# Design review: a helical minibinder against a RelE/ParE family toxin

The starting design is a 72-residue minibinder that lays two helices and an N-terminal loop against a RelE/ParE family toxin from a type II toxin-antitoxin system.

Target sequence: MSGEYQTLDFTVTFLETFAAKDFAAADRKAILKALRLLDMNEQHPSLRVHKLEGDRAGSWSASASASASLRLVFERVGERRKRLLTCSKHYDR

Starting design: SNKISKEDKEILIEMAQANIKFLMNEKEDLLQEYKEVKDKDKKLGKETFDDAKRKVRHAKALQKGIKKIEAA

The predicted pose of the binder on its target:
Amino acid sequence: MSGEYQTLDFTVTFLETFAAKDFAAADRKAILKALRLLDMNEQHPSLRVHKLEGDRAGSWSASASASASLRLVFERVGERRKRLLTCSKHYDR
Amino acid sequence: SNKISKEDKEILIEMAQANIKFLMNEKEDLLQEYKEVKDKDKKLGKETFDDAKRKVRHAKALQKGIKKIEAA
């Protein structure tokens, strides 16, 4: 539909990490919801968007869950586009 | 098992297909720009054409990624 998903650039790596068998069904639904929010309003407080540092400098993180166990990693390209790099499950609180 | 549900596959594929459409529209715009500049500025023409090629490669990679999602 016109006007939806206009800011997201996907990568093969992101799609592969989404398909990884270590995600439960609820995790995948949360990731899809976070993708919609990231596209519609990257300032949404639930996303907790922030820059990554160190070897990941130039990349950004968004949270896909209230527990912060699900993370989207992306980089900014051009003016408004976000290139999705990976999704993963982690325990960094 | 943790297979991806049909509903979730359809949602992600819709997002990826929107990205492919966007990339192909960008490629068409870049090819039109290329036609306008290629005889006036060879360096800009080359850069513009190379950018269009990158859009096509990206779209093709996403098509392969969609096939992986369909199979998961």

Every structure and outcome here is computed rather than measured, with each effect judged from a predicted interface.

The binder's first helix sets Ile11, Leu12 and Met15 against a hydrophobic patch formed by target Tyr5, Phe10, Leu15, Phe18, Leu32 and Leu35. On the same helix, Asn19 hydrogen-bonds to target Asp9 and the Phe10 backbone, while Glu7 and Asp8 form salt bridges with target Lys29. From the binder's loop, Ile4 rests on target Phe18, Ala19 and Arg28. The second helix brings Leu62 against target Phe10 and Thr11, and pairs Lys68 with target Glu16.

Each step is made from, and compared with, the template, meaning the best design so far.

## 1. K3R and A18W

Together, K3R in the loop and A18W in the first helix are predicted to be tolerated, with no real gain. Binder Arg3 only grazes target Arg28, as the lysine does. Binder Trp18 keeps the alanine's contact with target Tyr5 and extends to Gly3 and Glu4. This edge appears to have room for a large ring without rewarding it, and the template is unchanged.

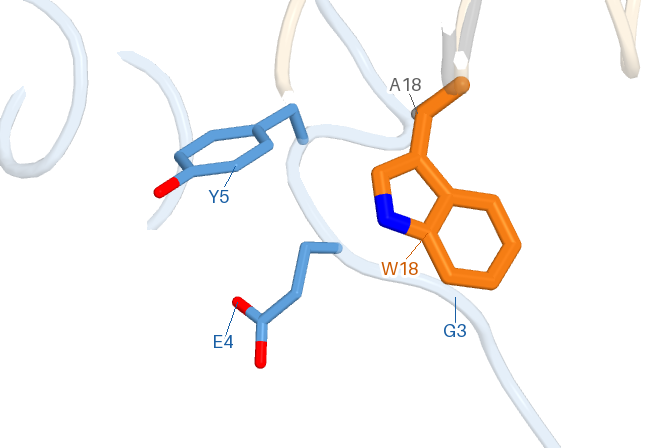
A18W beside target Gly3, Glu4 and Tyr5, with the old side chain in gray, the new one in orange and target residues in blue. Each close-up shows one of several predicted models, with close polar atoms joined by dashes; the text counts only contacts that most of the models share.

## 2. I4Q and F22L

This pair is predicted to be severely damaging and is dropped. Polar Gln4 in the binder's loop finds no stable partner, giving up target Phe18, Ala19 and Arg28. In the first helix, Leu22 only brushes target Arg81, which the phenylalanine leans on. Binder Glu7 also loses its salt bridge to target Lys29. Looser packing at either end of the interface could be responsible.

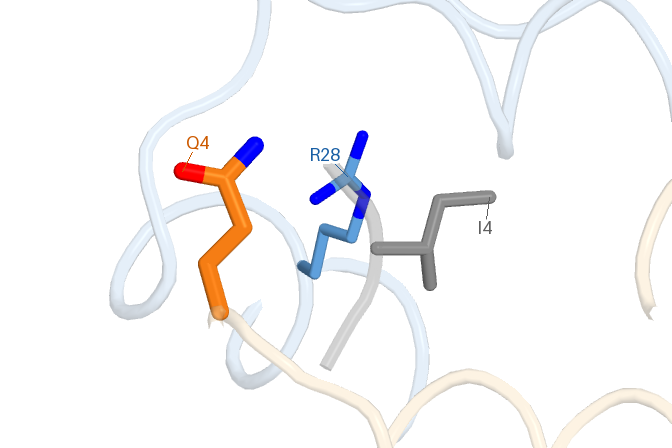
I4Q near target Arg28, with the old binder laid onto the new pose.

## 3. I4Y and N19I

Combining I4Y with N19I is predicted to be highly damaging. The variant cannot be placed reliably on the target, so only the old contacts offer clues. Tyrosine may be too bulky for the loop's seat by target Phe18, and an isoleucine side chain cannot reproduce binder Asn19's hydrogen bonds to target Asp9 and Phe10. Neither change is kept.

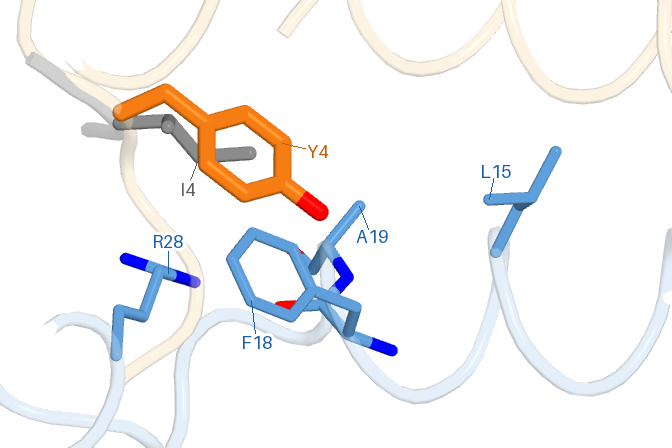
I4Y laid onto the earlier design's pose, with target Leu15, Phe18, Ala19 and Arg28.

## 4. M15L and G65L

These changes, one in each helix, are predicted to be severely damaging and are discarded. No trustworthy bound arrangement emerges. In the template, Met15 spans target Tyr5, Phe10, Leu32 and Leu35, while Gly65 lies just within reach of target Leu15. A branched leucine may fit the first site poorly or crowd the second, and this step cannot tell which.

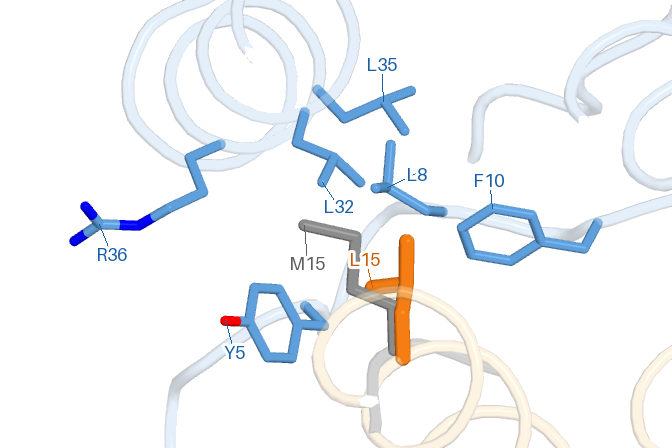
M15L superimposed on the earlier design's pose, among target Tyr5, Phe10, Leu32 and Leu35.

## 5. I4L and K68H

The prediction for I4L with K68H is strongly damaging, so the template stands. Binder Leu4 keeps the isoleucine's partners, target Phe18, Ala19 and Arg28. In the second helix, the shorter, mostly neutral His68 gives up the lysine's salt bridge to target Glu16. That loss is the visible suspect, though leucine's different shape may also matter.

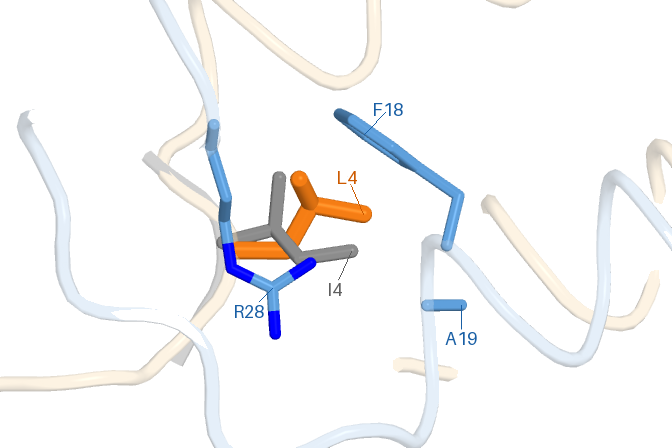
I4L against target Phe18, Ala19 and Arg28.

## 6. F22Q and L62K

F22Q with L62K is predicted to be very damaging and is set aside. The binder's placement becomes uncertain. Both changes replace hydrophobic side chains with polar ones: binder Phe22 ordinarily lies against target Arg81, and binder Leu62 against target Phe10 and Thr11. Burying a charge beside the target's Phe10 ring would plausibly be costly, but neither change is tested alone.

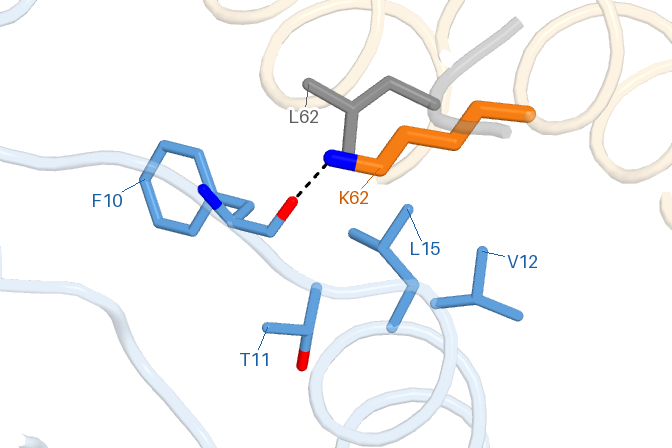
L62K with target Phe10, Thr11, Val12 and Leu15.

## 7. I4V and L62I

These two changes are predicted to be tolerated, leaving the template as it is. Binder Val4 retains only target Arg28, and binder Ile62 holds target Phe10 but releases Thr11. The hydrogen bond from binder Asn2 to the target's Lys21 backbone also goes. Some contact at these positions seems dispensable when both side chains stay hydrophobic.

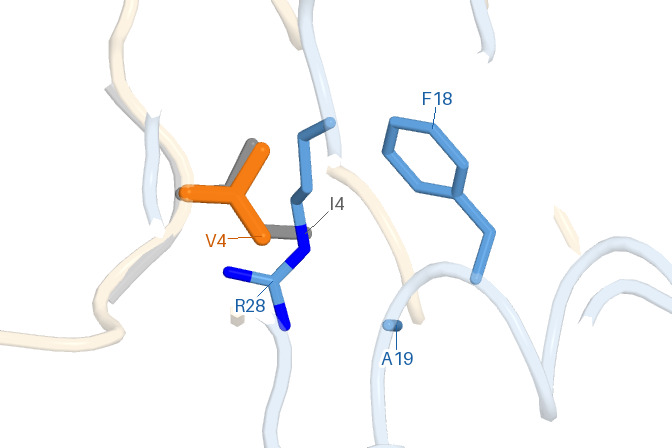
I4V alongside target Phe18, Ala19 and Arg28.

## 8. I11E

On its own, I11E in the first helix is predicted to be neutral and is not adopted. Binder Glu11 still touches target Leu32, as the isoleucine does, and adds a salt bridge to target Arg36. Glutamate suits this border between hydrophobic and charged surface, but the cost of stripping water from it may cancel the benefit.

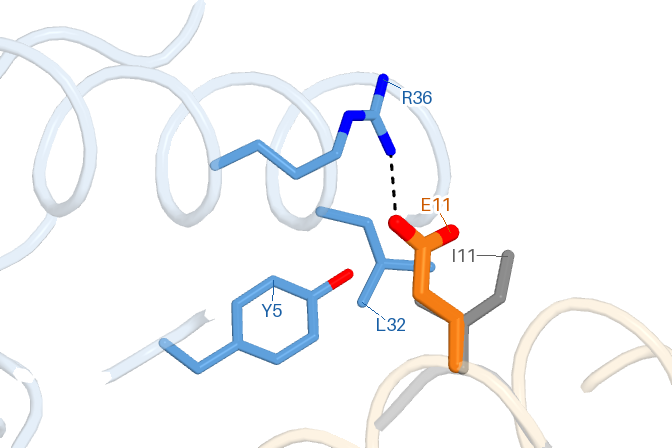
I11E next to target Tyr5, Leu32 and Arg36.

## 9. A72W

At the binder's C-terminus, A72W is predicted to be severely damaging and is rejected. The alanine scarcely reaches target Ala19, whereas tryptophan lies against both Glu16 and Ala19. Meanwhile, binder Leu12 loses target Phe10 and Leu32, and binder Glu14 loses target Tyr5. The ring may gain its peripheral contact by shifting the first helix away from the central patch.

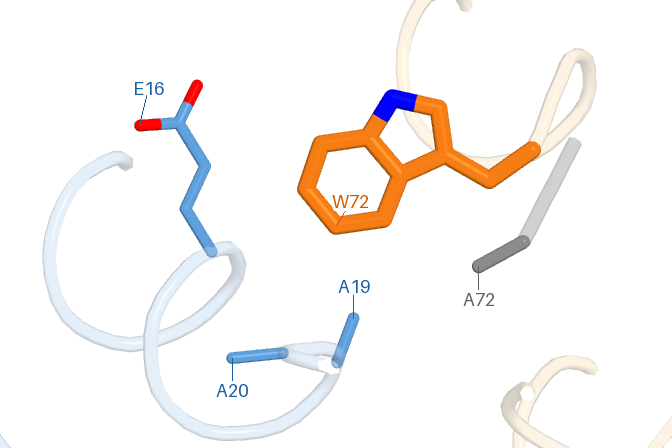
A72W beside target Glu16, Ala19 and Ala20.

## 10. E7W and N19I

These first-helix changes are predicted to be heavily damaging and go no further. The modelled complex is too uncertain to read. Tryptophan cannot make binder Glu7's salt bridge to target Lys29, and isoleucine lacks binder Asn19's hydrogen-bonding amide. Both variants containing N19I fare badly, which suggests that the asparagine matters, although each carries another change.

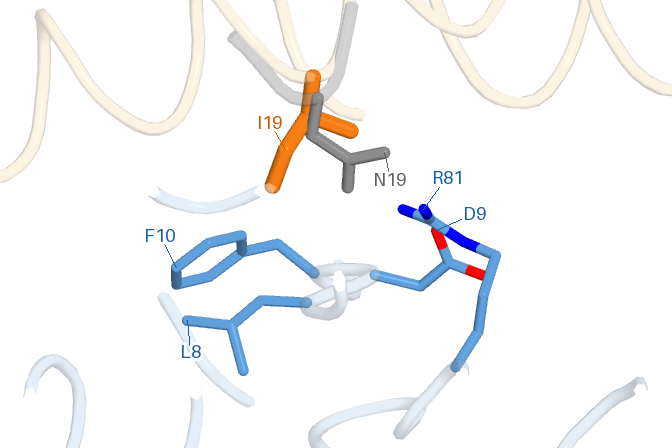
N19I laid onto the earlier design's pose, near target Leu8, Asp9, Phe10 and Arg81.

## 11. M15V

M15V alone is predicted to be strongly damaging, so methionine stays. Binder Val15 reaches target Tyr5 and Phe10 but falls short of Leu32 and Leu35. One turn along, binder Asn19 loses its hydrogen bond to target Asp9. Methionine's long, flexible chain appears to bridge the target's strand and helix in a way that short, branched valine cannot.

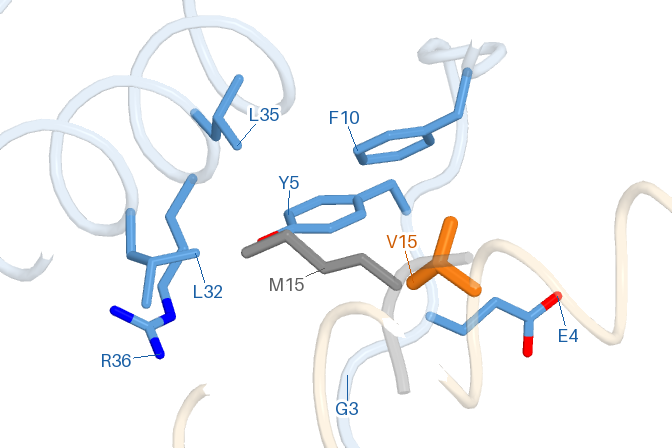
M15V among target Tyr5, Phe10, Leu32 and Leu35.

## 12. I11E and E26D

Paired, I11E and E26D are predicted to be advantageous, and the variant becomes the template. Binder Glu11 again keeps target Leu32 and pairs with Arg36. Farther along the first helix, Asp26 forms a salt bridge with target Arg81, where the longer glutamate has no consistent partner. Binder Phe22 gains contact with target Gln6, Leu8 and Asp9, while binder Leu62 lets go of target Thr11.

Since I11E alone is neutral in step 8, the gain points to E26D, by itself or in concert with I11E. The shorter acid may draw this end of the helix toward the target's strand.

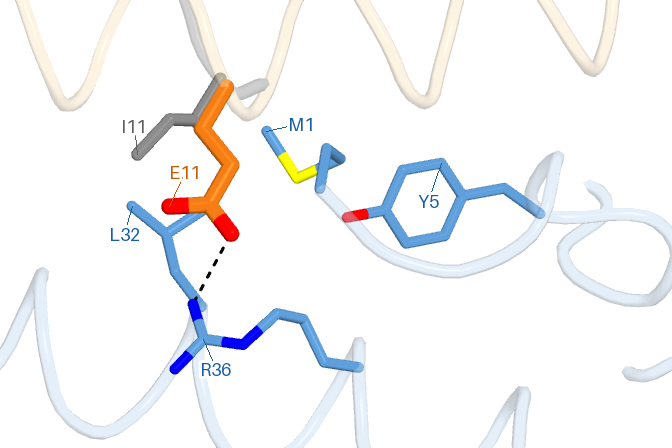
I11E with target Met1, Tyr5, Leu32 and Arg36.

## 13. K3W

In the loop, K3W is predicted to be highly damaging and is not retained. Tryptophan settles against target Arg28, which the lysine only skims. However, binder Ile4 loses target Phe18, and binder Phe22 loses target Leu8 and Asp9. As with A72W, a bulky ring near a chain end seems to disturb more useful packing elsewhere.

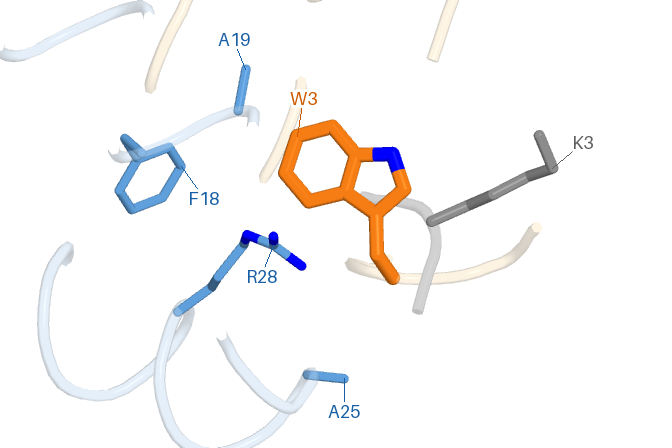
K3W near target Phe18, Ala19, Ala25 and Arg28.

## 14. E11Q and L23A

This first-helix pair is predicted to be severely damaging, and the template holds. Binder Gln11 keeps target Leu32 but trades the salt bridge with Arg36 for a hydrogen bond. Binder Ala23 loses the leucine's faint contact with target Asp9. Between them, Met15 slips off target Leu32 and Asn19 no longer hydrogen-bonds to target Asp9. Uncharged isoleucine does as well as glutamate in step 8, so the lost charge may not be the whole explanation.

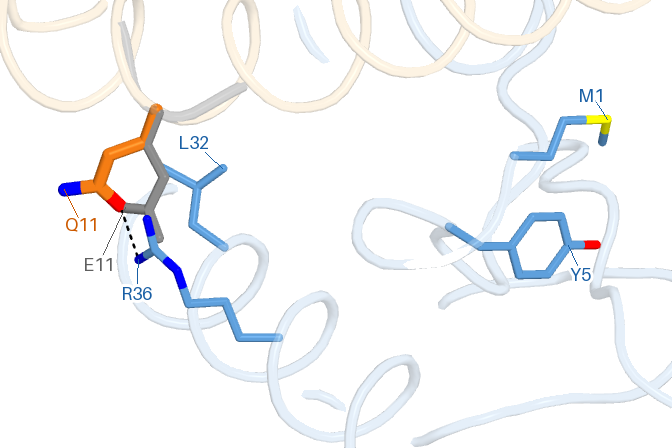
E11Q beside target Met1, Tyr5, Leu32 and Arg36.

## 15. N2R and M15L

Introducing N2R and M15L is predicted to be very damaging, and neither is carried forward. In the binder's loop, Arg2 touches target Ala24 but lacks the asparagine's backbone hydrogen bond to target Arg28. Binder Leu15 keeps only target Phe10, losing Tyr5, Leu32 and Leu35. This agrees with a need for methionine's reach, though the loop change may share the blame.

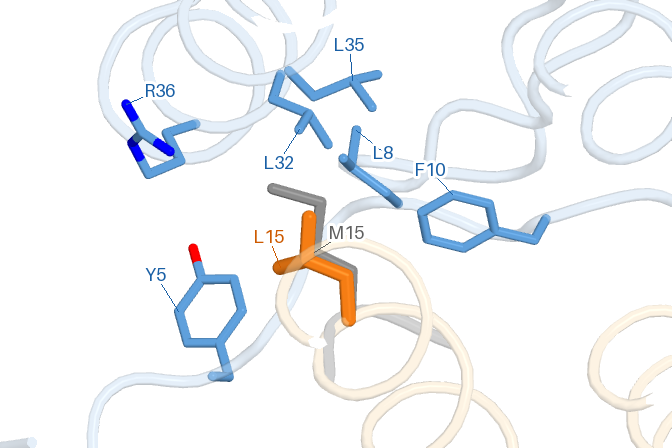
M15L amid target Tyr5, Phe10, Leu32 and Leu35.

## 16. A16V

A16V, in the middle of the first helix, is predicted to be advantageous and joins the template. Alanine hardly meets target Phe10, whereas valine nestles against both Phe10 and Leu15 of the target. Its extra methyl groups probably fill a small gap in the hydrophobic center, outweighing the packing lost between binder Lys68 and target Glu16.

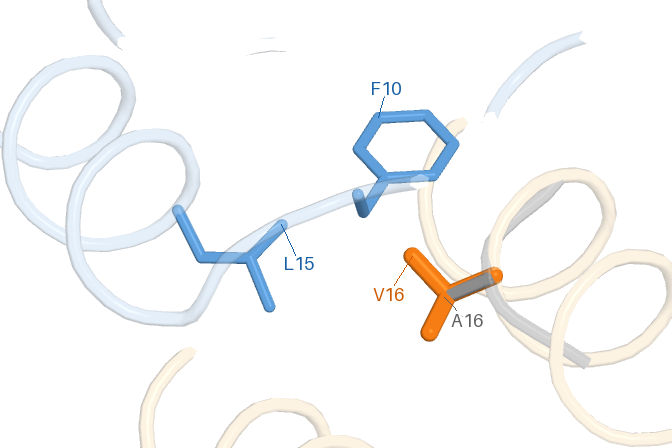
A16V against target Phe10 and Leu15.

## 17. K3A

Trimming the loop side chain with K3A is predicted to be tolerated, without benefit, so the template keeps lysine. Either residue only grazes target Arg28. Taken with the arginine and tryptophan variants, this suggests that binder position 3 needs no charge but accommodates a bulky ring poorly.

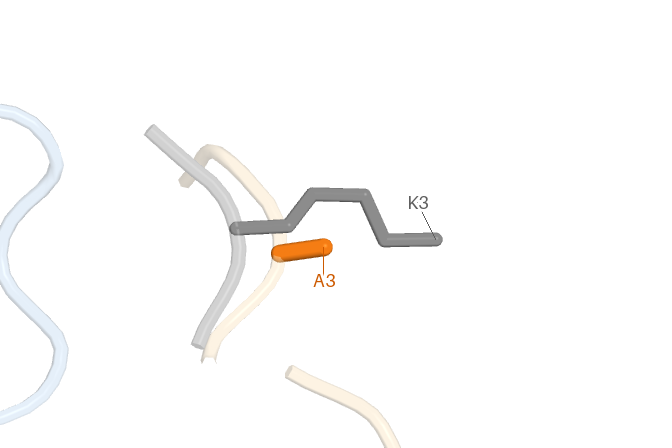
K3A, with no target residue close enough to be drawn.

## 18. G45A

In the second helix, G45A is predicted to be neutral and is left out. Neither glycine nor alanine makes lasting contact with the target. Alanine generally favors helices, but any such effect does not show at this interface.

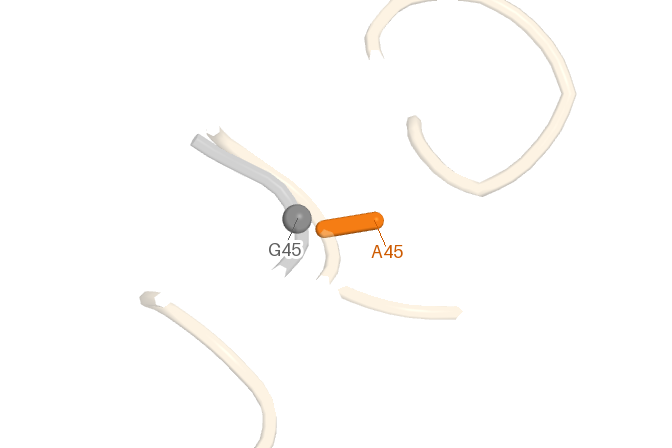
G45A, with no target residue near enough to appear.

## 19. L12E

L12E is predicted to be severely damaging, and leucine stays. The variant has no dependable position on the target. In the template's first helix, Leu12 sits among target Phe10, Leu15, Phe18 and Leu32. A glutamate there would probably bury its charge without a partner, unlike neighboring binder Glu11, which can reach target Arg36.

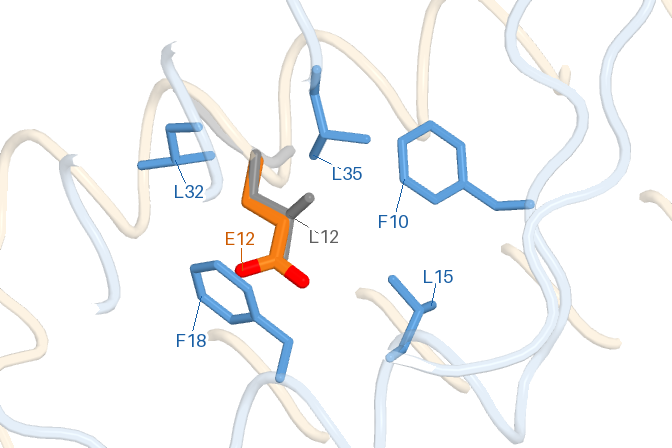
L12E laid onto the earlier design's pose, among target Phe10, Leu15, Phe18, Leu32 and Leu35.

## The final design

The best design is the template from step 16, carrying I11E, A16V and E26D. Together these changes are predicted to be strongly advantageous over the start, and the interface is modelled with confidence.

Final sequence: SNKISKEDKEELIEMVQANIKFLMNDKEDLLQEYKEVKDKDKKLGKETFDDAKRKVRHAKALQKGIKKIEAA

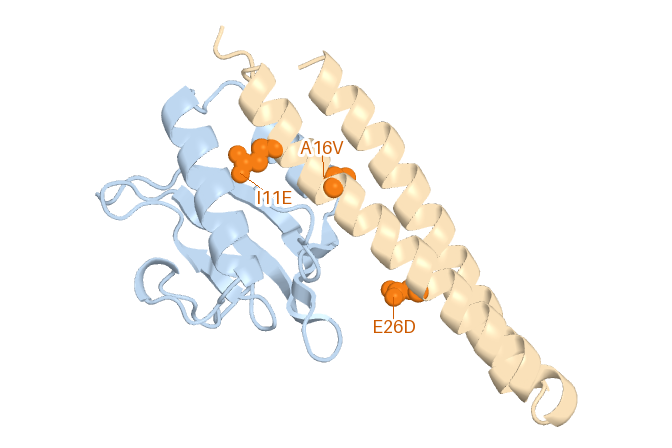
The whole final complex, with the target in pale blue, the binder in pale orange and the side chains that differ from the start as orange spheres.

## What this target wants from a binder

The predictions favor a closely fitted hydrophobic center over target Phe10, Leu15, Phe18, Leu32 and Leu35. The binder supplies it with leucine at position 12, long and flexible methionine at 15, and compact valine at 16. Each choice is supported by a change made alone.

Around that center, they favor matched polar groups: binder Asp26 with target Arg81, binder Asn19 with target Asp9 and the Phe10 backbone, and binder Lys68 with target Glu16. Binder positions 4 and 62 appear to suit aliphatic side chains, and position 22 an aromatic ring. All these preferences rest on paired changes and are less certain. Binder Glu11 complements target Arg36 but brings no predicted gain alone.

The predictions argue against charge in the hydrophobic center, shorter branched replacements for binder Met15, and tryptophan at binder positions 3 or 72. Added contact at the edges appears worth pursuing only when the central packing survives it.